Reading a Flat, Acid-Rimmed Strand Site: A Minibinder Against a Polymer-Forming Cytoskeletal Protein

The target is the polymer-forming cytoskeletal protein of Xylanibacillus composti, or possibly one domain of it. Its site sets three chemical problems at once. Strands and glycine-rich loops expose backbone that wants hydrogen-bonding partners, but glycine has no side chain to grip. Two neighbouring phenylalanines want greasy or aromatic company. Around them sit several glutamates, which welcome positive charge and resist negative charge. A binder has to answer all three without crowding the surface.

Target sequence: MPMSMLGRKKPDEGKLDTLIGQGTEIEGVLRSTGSIRIEGTFSGKLETQGDITIGEQALAKSDMQARHVWIAGQVIGNVQTSGTLSILQGGSLRGDVSCHALVIEEGAFFEGKSHMLQEAAATKEQKAKTQ

The starting binder is an 87-residue helical minibinder: SEEERRKREIERLFNRAANSIKNAIFYLIDKLKGKGAEQIYKSYSDERLEERYKEVLELAKKYPSLKEKIKELEELYKKYEELKAAQ

Folding the sequences together gives this model.
């Protein structure tokens, strides 16, 4: 058995401010400044300055706004990231996305529109043209 | 413990494989119906699904507590194979 399958680590999630555990169901608006991990069921809106991770058995019927987002479970809703959106093996996302990078692993499902953010370069060219 | 941590990692790999098979089944059923797939961007690809499935089964068989989940996964994979053959 390849060691890489057993030893694969998720991106750095060292600081975790909020955990919604497996078996928990919450409906509402969750706002935080730190990272959020959802292992249970969440409906509503998730907003943070940190990262969001949706676990393998989680269901989020939620719009999201975060820095980086990792999806290993099911998400139905729109996702806005200021960084990378990663749909991990087995994850699914139904909704529109806005991100700097979109990573879709094998076995992941995505259905929606993606809008890739372009920093500074387009704005710089527009200013140059007005001169 | 270290053994409990290893079991949880294997369970995560198992769940990811099961979810991938479910995603494949959904994608194939939706494709057979022909609805929505061509007007809305959809992305699914897993060239190593069979390889990953076999690897996860071998790992999970070491844990008696996963026997029922293993049977469920085998049933899911059989359904996936039937749908794939119908393409």
């Amino acid at each position: 058995m390849p060691m890489s399958m057993l030893g694969r680590k998720k991106p750095d999630e060292g600081k975790l401010d909020t955990l919604i555990g497996q078996g928990t169901e919450i409906e509402g608006v969750l706002r935080s400044t730190g990272s959020i991990r959802i292992e249970g069921t969440f409906s509503g809106k998730l907003e943070t300055q940190g990262d969001i991770t949706i676990g393998e058995q989680a269901l989020a019927k939620s719009d999201m706004q975060a820095r980086h987002v990792w999806i290993a479970g099911q998400v139905i809703g729109n996702v806005q990231t200021s960084g990378t959106l990663s749909i991990l093996q087995g994850g699914s996302l139904r909704g529109d996305v806005s991100c700097h990078a979109l990573v879709i692993e094998e076995g992941a499902f995505f259905e929606g529109k993606s809008h890739m953010l372009q920093e500074a370069a387009a704005t710089k060219e527009q200013k140059a043209k007005t001169q | 413990s270290e053994e409990e941590r290893r079991k949880r990692e294997i369970e995560r790999l198992f769940n990811r494989a099961a979810n991938s098979i479910k995603n494949a089944i959904f994608y194939l059923i939706d494709k057979l119906k022909g609805k929505g797939a061509e007007q809305i961007y959809k992305s699914y690809s897993d060239e190593r699904l069979e390889e990953r499935y076999k690897e996860v089964l071998e790992l999970a068989k070491k844990y008696p507590s996963l026997k029922e989940k293993i049977k469920e996964l085998e049933e899911l994979y059989k359904k996936y194979e039937e749908l794939k053959a119908a393409q």

Its helix 1 runs along the target's E56, Q89 and G90, with N23 bonding to the backbone of G90, G91 and G107. A loop, residues 40 to 45, lies along the target's F109 to G112, and helix 2 passes near E106 and Q89. Every structure and every outcome below is computed, inferred by comparing modelled interfaces, and none is measured. Each mutant is compared with the incumbent, the best design so far.

How should the mutant carrying R12->H and Y44->D rank against the incumbent in binding the target? R12, on helix 1, rests against the target's E56; Y44, in the loop, covers G107 and F109.

Prediction: Below the incumbent, which stays. The model finds no pose it trusts, so the new contacts can't be read. A likely factor is that D44 swaps an aromatic ring for a charge beside F109, though the two replacements come together and can't be separated.

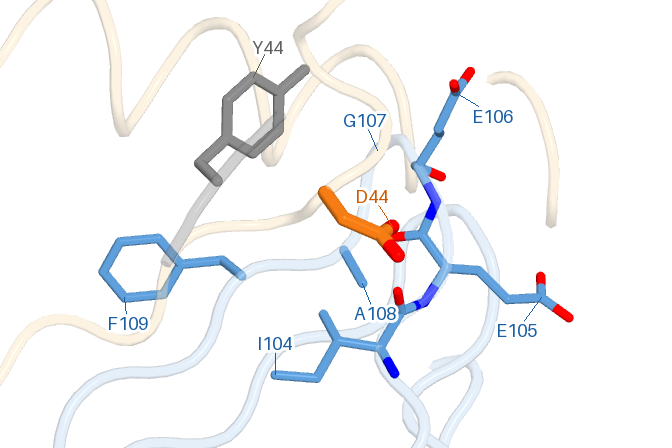
Close-up of Y44->D laid onto the earlier pose, with the old side chain gray, the new one orange and target residues including G107 and F109 blue. Only one of the repeated predictions is pictured each time, with dashes for its possible hydrogen bonds; the description keeps to bonds found in a majority of the models.

Does combining E9->R with K42->P enhance binding? E9, on helix 1, has no lasting contact with the target. K42, in the loop, lies against the target's E111 and forms a salt bridge with it.

Prediction: No, it reduces binding, and the incumbent stays. The mutant's placement is too uncertain to show new contacts. Proline carries no charge, so losing the partner for E111 may contribute, but the share due to E9->R is unknown.

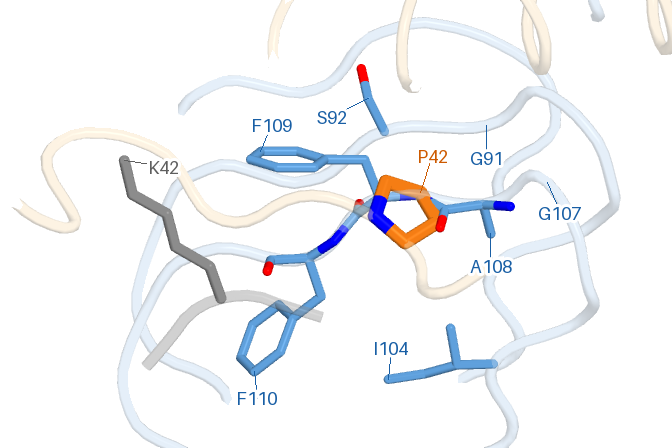
Close-up of K42->P laid onto the earlier pose, with target residues including A108, F109 and F110.

Could F14->V plus Y41->D give the binder a tighter hold? F14, on helix 1, makes no lasting target contact. Y41, in the loop, stacks against F110 and pairs backbone to backbone with G112.

Prediction: No, a much looser hold. The incumbent stays, and the mutant gives no dependable pose. D41 puts a small charged group where an aromatic ring met F110, a plausible part of the loss, but F14->V may matter too.

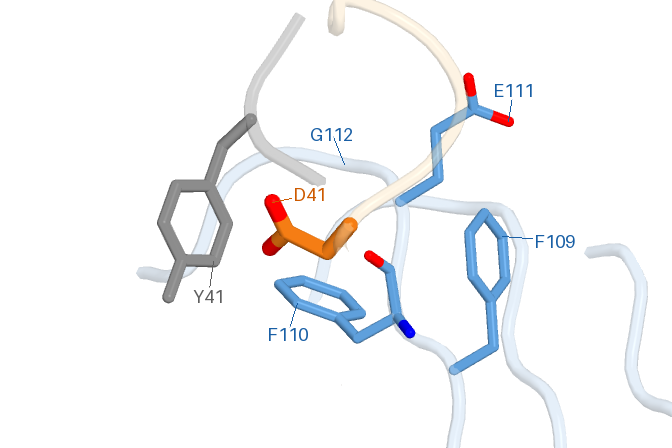
Close-up of Y41->D laid onto the earlier pose, with the target's F109, F110, E111 and G112.

How should the R48->E mutant rank against the incumbent? R48, on helix 2, makes only loose contact with the target's E106.

Prediction: Far below it, so R48 stays. No new contact can be read with confidence. The likely reason is charge: the replacement turns a positive neighbour of E106 into a negative one.

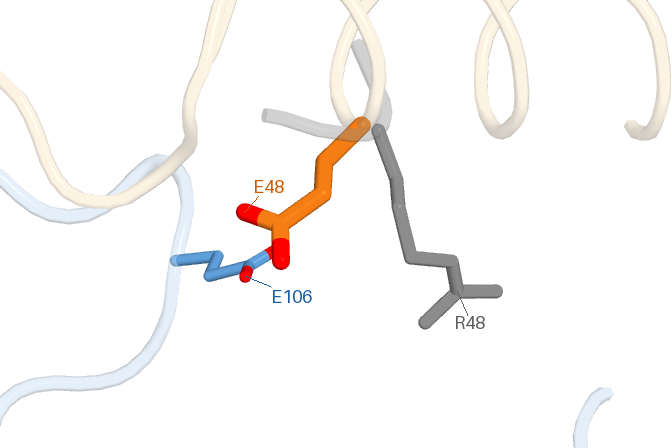
Close-up of R48->E laid onto the earlier pose, with the target's E106.

Does E47->D enhance binding? E47, on helix 2, already sits near the target's E106 with the same negative charge.

Prediction: No, it reduces binding sharply, and the incumbent keeps E47. The modelled position of the mutant is unreliable. The contacts don't explain so large a drop, since the charge is unchanged and the side chain is only one carbon shorter.

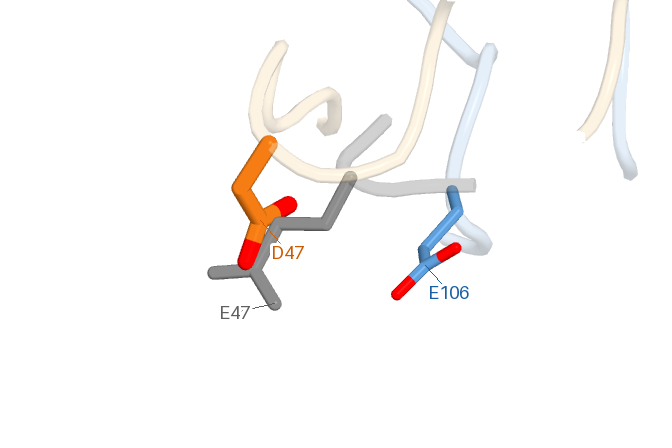
Close-up of E47->D laid onto the earlier pose, with the target's E106.

Could K42->W, made alone, give a tighter hold? K42 still lies along E111 and forms a salt bridge with it.

Prediction: No, a looser hold, and the incumbent is unchanged. The model can't place the mutant firmly. Tryptophan offers bulk and aromaticity but no positive charge for E111, which probably counts against it, as it may for proline here.

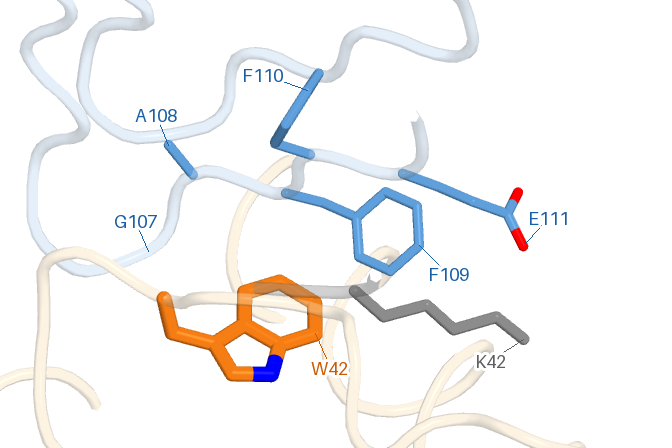
Close-up of K42->W laid onto the earlier pose, with target residues including F109, F110 and E111.

How should the mutant with R12->N and N23->Q rank against the incumbent? R12 rests against E56. N23, on helix 1, bonds through its side chain to the backbone of G90, G91 and G107, and also touches F109.

Prediction: Far below it; both original residues stay. The new interface is not resolved. Glutamine keeps the amide but is one carbon longer, so it may not fit the same spot, though R12->N shares any blame.

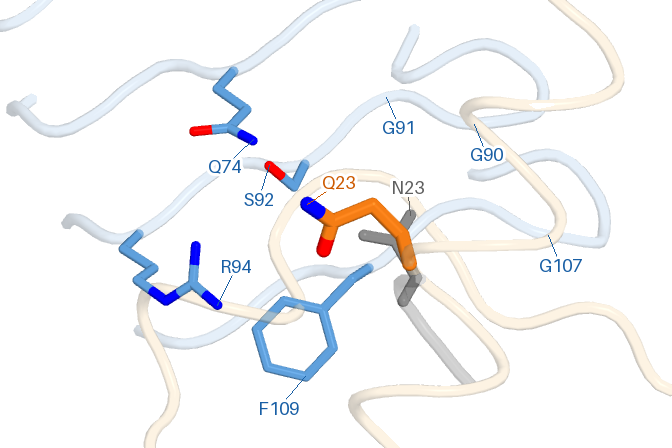
Close-up of N23->Q laid onto the earlier pose, with target residues including G90, G91, G107 and F109.

Does pairing Y41->N with S45->D enhance binding? Y41 covers F110 and pairs with G112 through the backbone; S45, further along the loop, pairs with G107 through the backbone.

Prediction: No, it reduces binding strongly, and the incumbent stays. No trustworthy pose emerges. N41 lacks the aromatic ring that met F110, and D45 adds negative charge to a region rich in glutamates; either could contribute, and the pair doesn't say which.

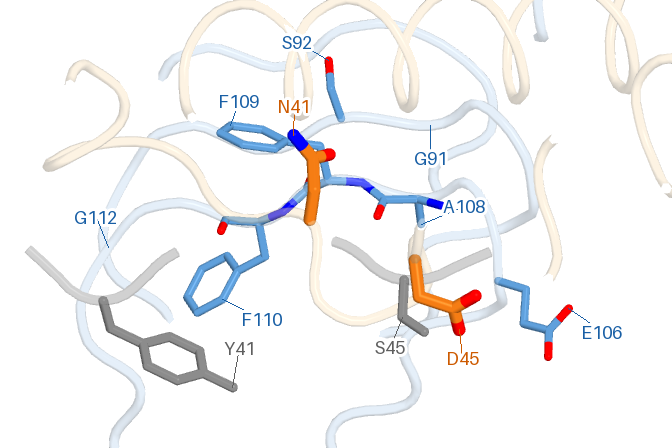
Close-up of Y41->N and S45->D laid onto the earlier pose, with target residues including E106, F110 and G112.

Could Y41->K together with D46->P give a tighter hold? Y41 has the contacts just described. D46, at the start of helix 2, touches E106 and G107, and its charge matches that of E106.

Prediction: No, a looser hold, so neither replacement is kept. The mutant's contacts remain unclear. Removing D46's negative charge near E106 doesn't rescue the mutant; losing the ring at 41 may be one cost, but the effects remain entangled.

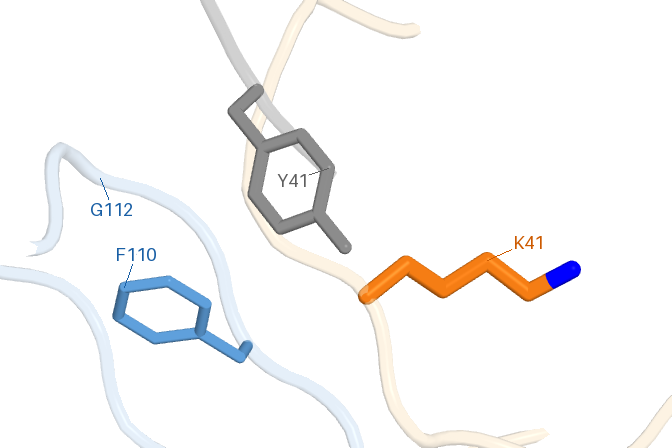
Close-up of Y41->K laid onto the earlier pose, with the target's F110 and G112.

How should the E55->F mutant rank against the incumbent? E55, on helix 2, has no lasting contact with the target.

Prediction: Far below it, and E55 stays. The model gives no firm binding pose. With no contact at E55 to lose, the interface doesn't explain the result.

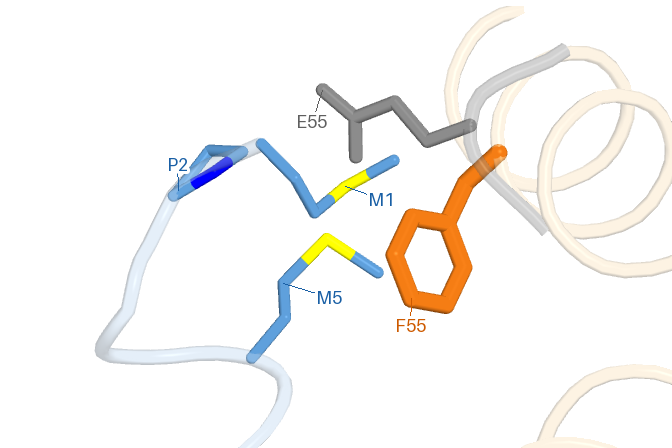
Close-up of E55->F laid onto the earlier pose, with the target's M1, P2 and M5.

Does combining R16->Q with N19->Y enhance binding? R16, on helix 1, forms a salt bridge with E56 and lies against Q89. N19, one turn along, bonds to the backbone of E56 and rests on G90.

Prediction: No, it reduces binding strongly; the incumbent is unchanged. The replacements' contacts can't be assigned. Q16 loses the charge that answers E56, and Y19 brings bulk to a glycine surface, so both are suspects and neither is proven.

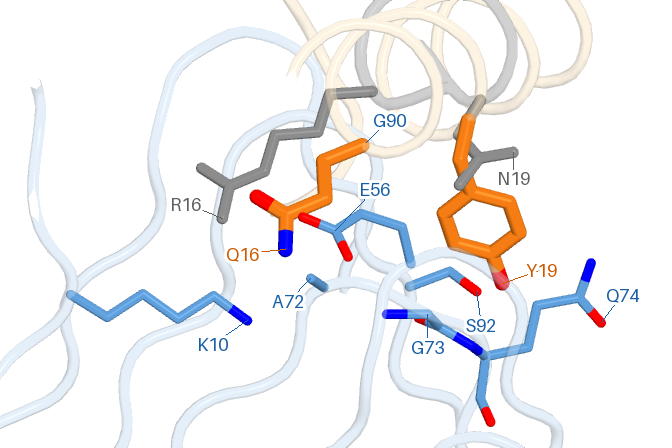
Close-up of R16->Q and N19->Y laid onto the earlier pose, with target residues including E56 and G90.

Could Q39->N plus E51->K give a tighter hold? Q39 is in the loop and E51 on helix 2, and neither makes a lasting contact with the target.

Prediction: Yes, a tighter hold, and both replacements are carried forward. The pose shifts. N39 now lies loosely near F110 to K113, while K51 still has no lasting contact. N23 gains contact with A108, Y41 touches I104 instead of F110, and S43 pairs with G107 through the backbone; R16 no longer rests on E56, and S20 loses its bond to G90. The gain may come from this resettling, but it can't be assigned to either replacement.

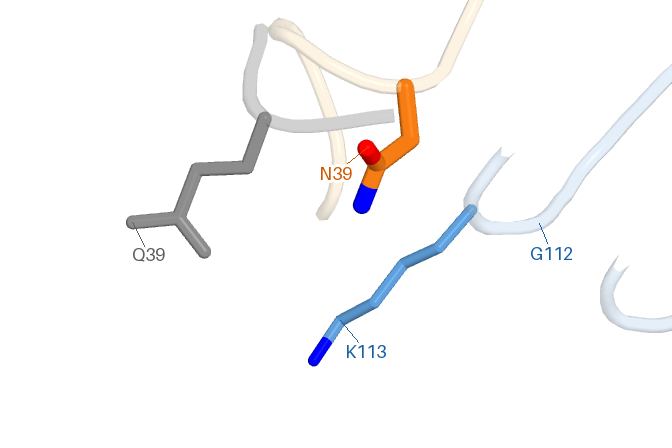
Close-up of Q39->N with the old binder laid onto the new pose, and the target's G112 and K113.

How should the N23->Y mutant rank against the new incumbent? N23 bonds to the backbone of G90, G91 and G107 and touches A108 and F109.

Prediction: Far below it, so N23 stays. The mutant has no settled pose. Tyrosine is much larger and lacks the amide, so it probably can't replace asparagine's compact set of bonds.

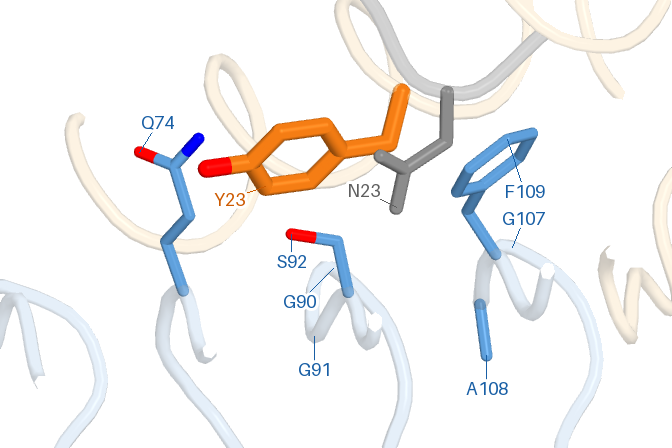
Close-up of N23->Y laid onto the earlier pose, with target residues including G90, G91, G107 and F109.

Does N23->K enhance binding? The old residue and its contacts are the same as in the previous mutant.

Prediction: No, it reduces binding strongly, and the incumbent stays. Again the pose is not dependable. Lysine is long and charged and has no amide, so it is a likely misfit for this spot, even with glutamates nearby.

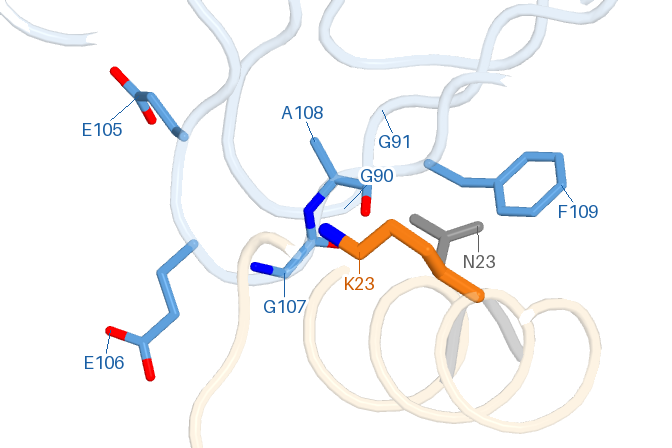
Close-up of N23->K laid onto the earlier pose, with target residues including E105, E106, G107 and F109.

Could N23->T plus I40->M give a tighter hold? N23 keeps its three backbone partners; I40, in the loop, only grazes F110.

Prediction: No, a much looser hold. Neither replacement is kept, and the new contacts are uncertain. Threonine is polar but smaller and has no amide, which may cost some of N23's bonds; the part played by I40->M is unknown.

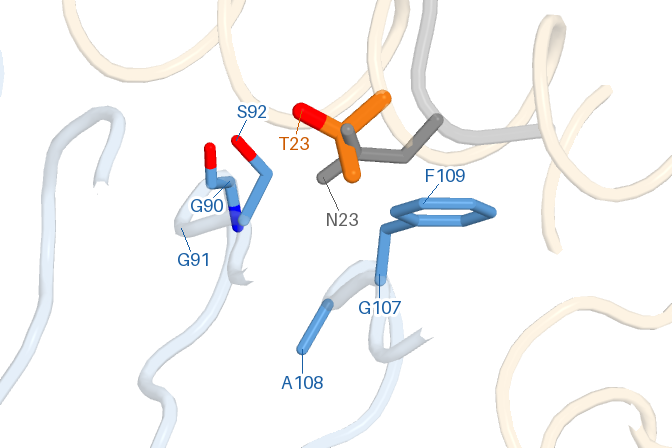
Close-up of N23->T laid onto the earlier pose, with target residues including G90, G91, G107 and F109.

How should the S43->A mutant rank against the incumbent? S43, in the loop, pairs with G107 through the backbone, while its side chain bonds to the backbone of A108 and rests against that residue.

Prediction: Far above it, and S43->A joins Q39->N and E51->K in the incumbent. A43 keeps the backbone pairing with G107 but gives up the contacts with A108, while Y41 gains a backbone pairing with F110. A small nonpolar side chain seems to suit this tight stretch better than a hydroxyl.

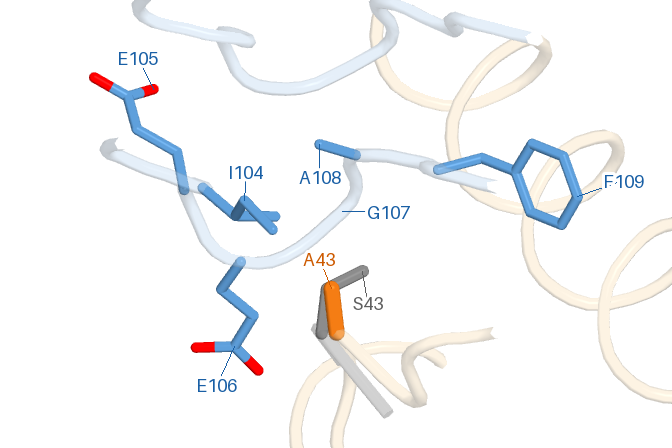
Close-up of S43->A, with target residues including G107, A108 and F109.

Does combining N19->T with A43->P enhance binding? N19 rests on G90, and A43 pairs with G107 through the backbone.

Prediction: No, it reduces binding strongly, so N19 and A43 stay. The model can't fix the mutant in place. Proline's ring restricts the backbone just where A43 relies on it, a plausible cause, but N19->T is not ruled out.

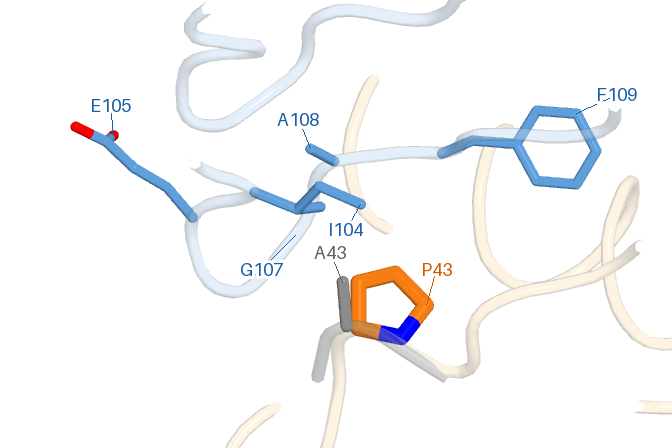
Close-up of A43->P, with target residues including G107, A108 and F109.

Could Y27->F give a tighter hold? Y27, on helix 1, lies against the target's F109.

Prediction: No, a much looser hold, and the incumbent keeps Y27. F27 still lies against F109, so the listed contacts don't explain the loss. The only chemical change is the missing hydroxyl, which suggests that it matters in some way the contacts don't show.

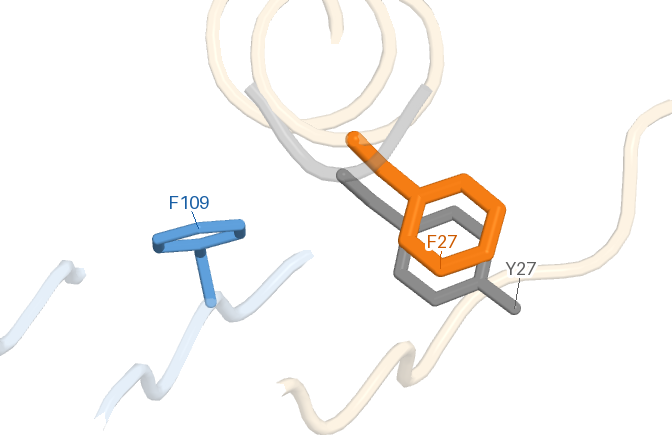
Close-up of Y27->F, with the target's F109.

How should Y41->K, now made alone, rank against the incumbent? Y41 touches I104 and F110 and pairs with F110 through the backbone.

Prediction: Far below it, so Y41 stays. K41 still touches F110 but loses I104 and the backbone pairing, and S45 loses its backbone bond to E106. A new salt bridge between R52 and E106 doesn't make up for this. The likely reason is that lysine's flexible, charged chain is a poor substitute for an aromatic ring here.

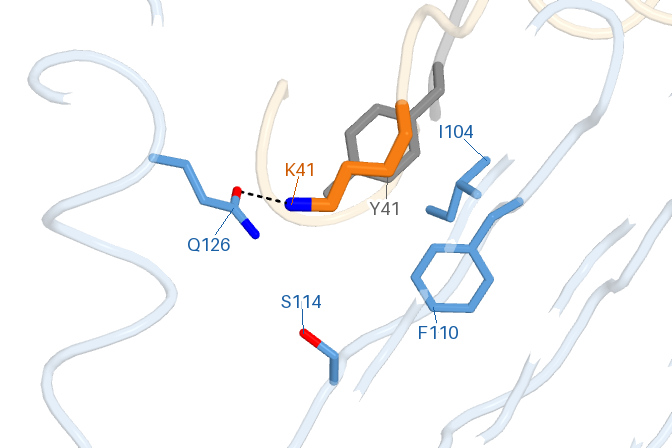
Close-up of Y41->K, with the target's I104, F110, S114 and Q126.

The best design overall is therefore the start plus Q39->N, E51->K and S43->A, and it is predicted to bind far better than the start: SEEERRKREIERLFNRAANSIKNAIFYLIDKLKGKGAENIYKAYSDERLEKRYKEVLELAKKYPSLKEKIKELEELYKKYEELKAAQ

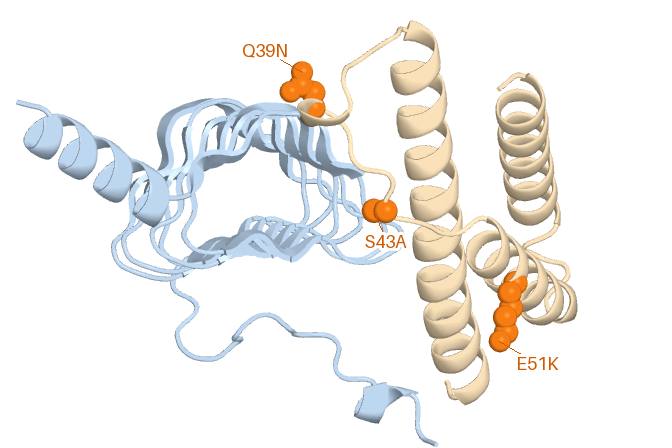
The whole final complex, with the target pale blue, the binder pale orange and the side chains that differ from the start shown as orange spheres.

What does this target want from a binder? The predictions favor a compact amide at 23: N23 reaches the backbone of G90, G91 and G107, and glutamine, tyrosine, lysine and threonine all rank far lower, although glutamine and threonine were tried only with a partner. They favor tyrosine at 41, against I104 and F110. Lysine alone ranks far lower there, and aspartate and asparagine also lose in paired mutants. Tyrosine is favored at 27 too, where even phenylalanine falls short for reasons the contacts leave open.

At 43 they favor a small side chain that leaves the backbone free to pair with G107: alanine beats serine, while proline loses in a pair. Around the acidic rim they favor positive charge. R48 forms a salt bridge with E106 in the final model, and reversing its charge is costly. R16 with E56 and K35 with E111 follow the same logic, though neither has been tested alone. K42 outranked tryptophan in the starting design, but it has no listed contact in the final one, so its role there is less certain.

What the predictions advise against is negative charge facing the glutamates, bulk or extra length at 23, and loss of the ring at 41. They also urge care away from the contacts, since E55->F is costly without touching the site in any way the model shows.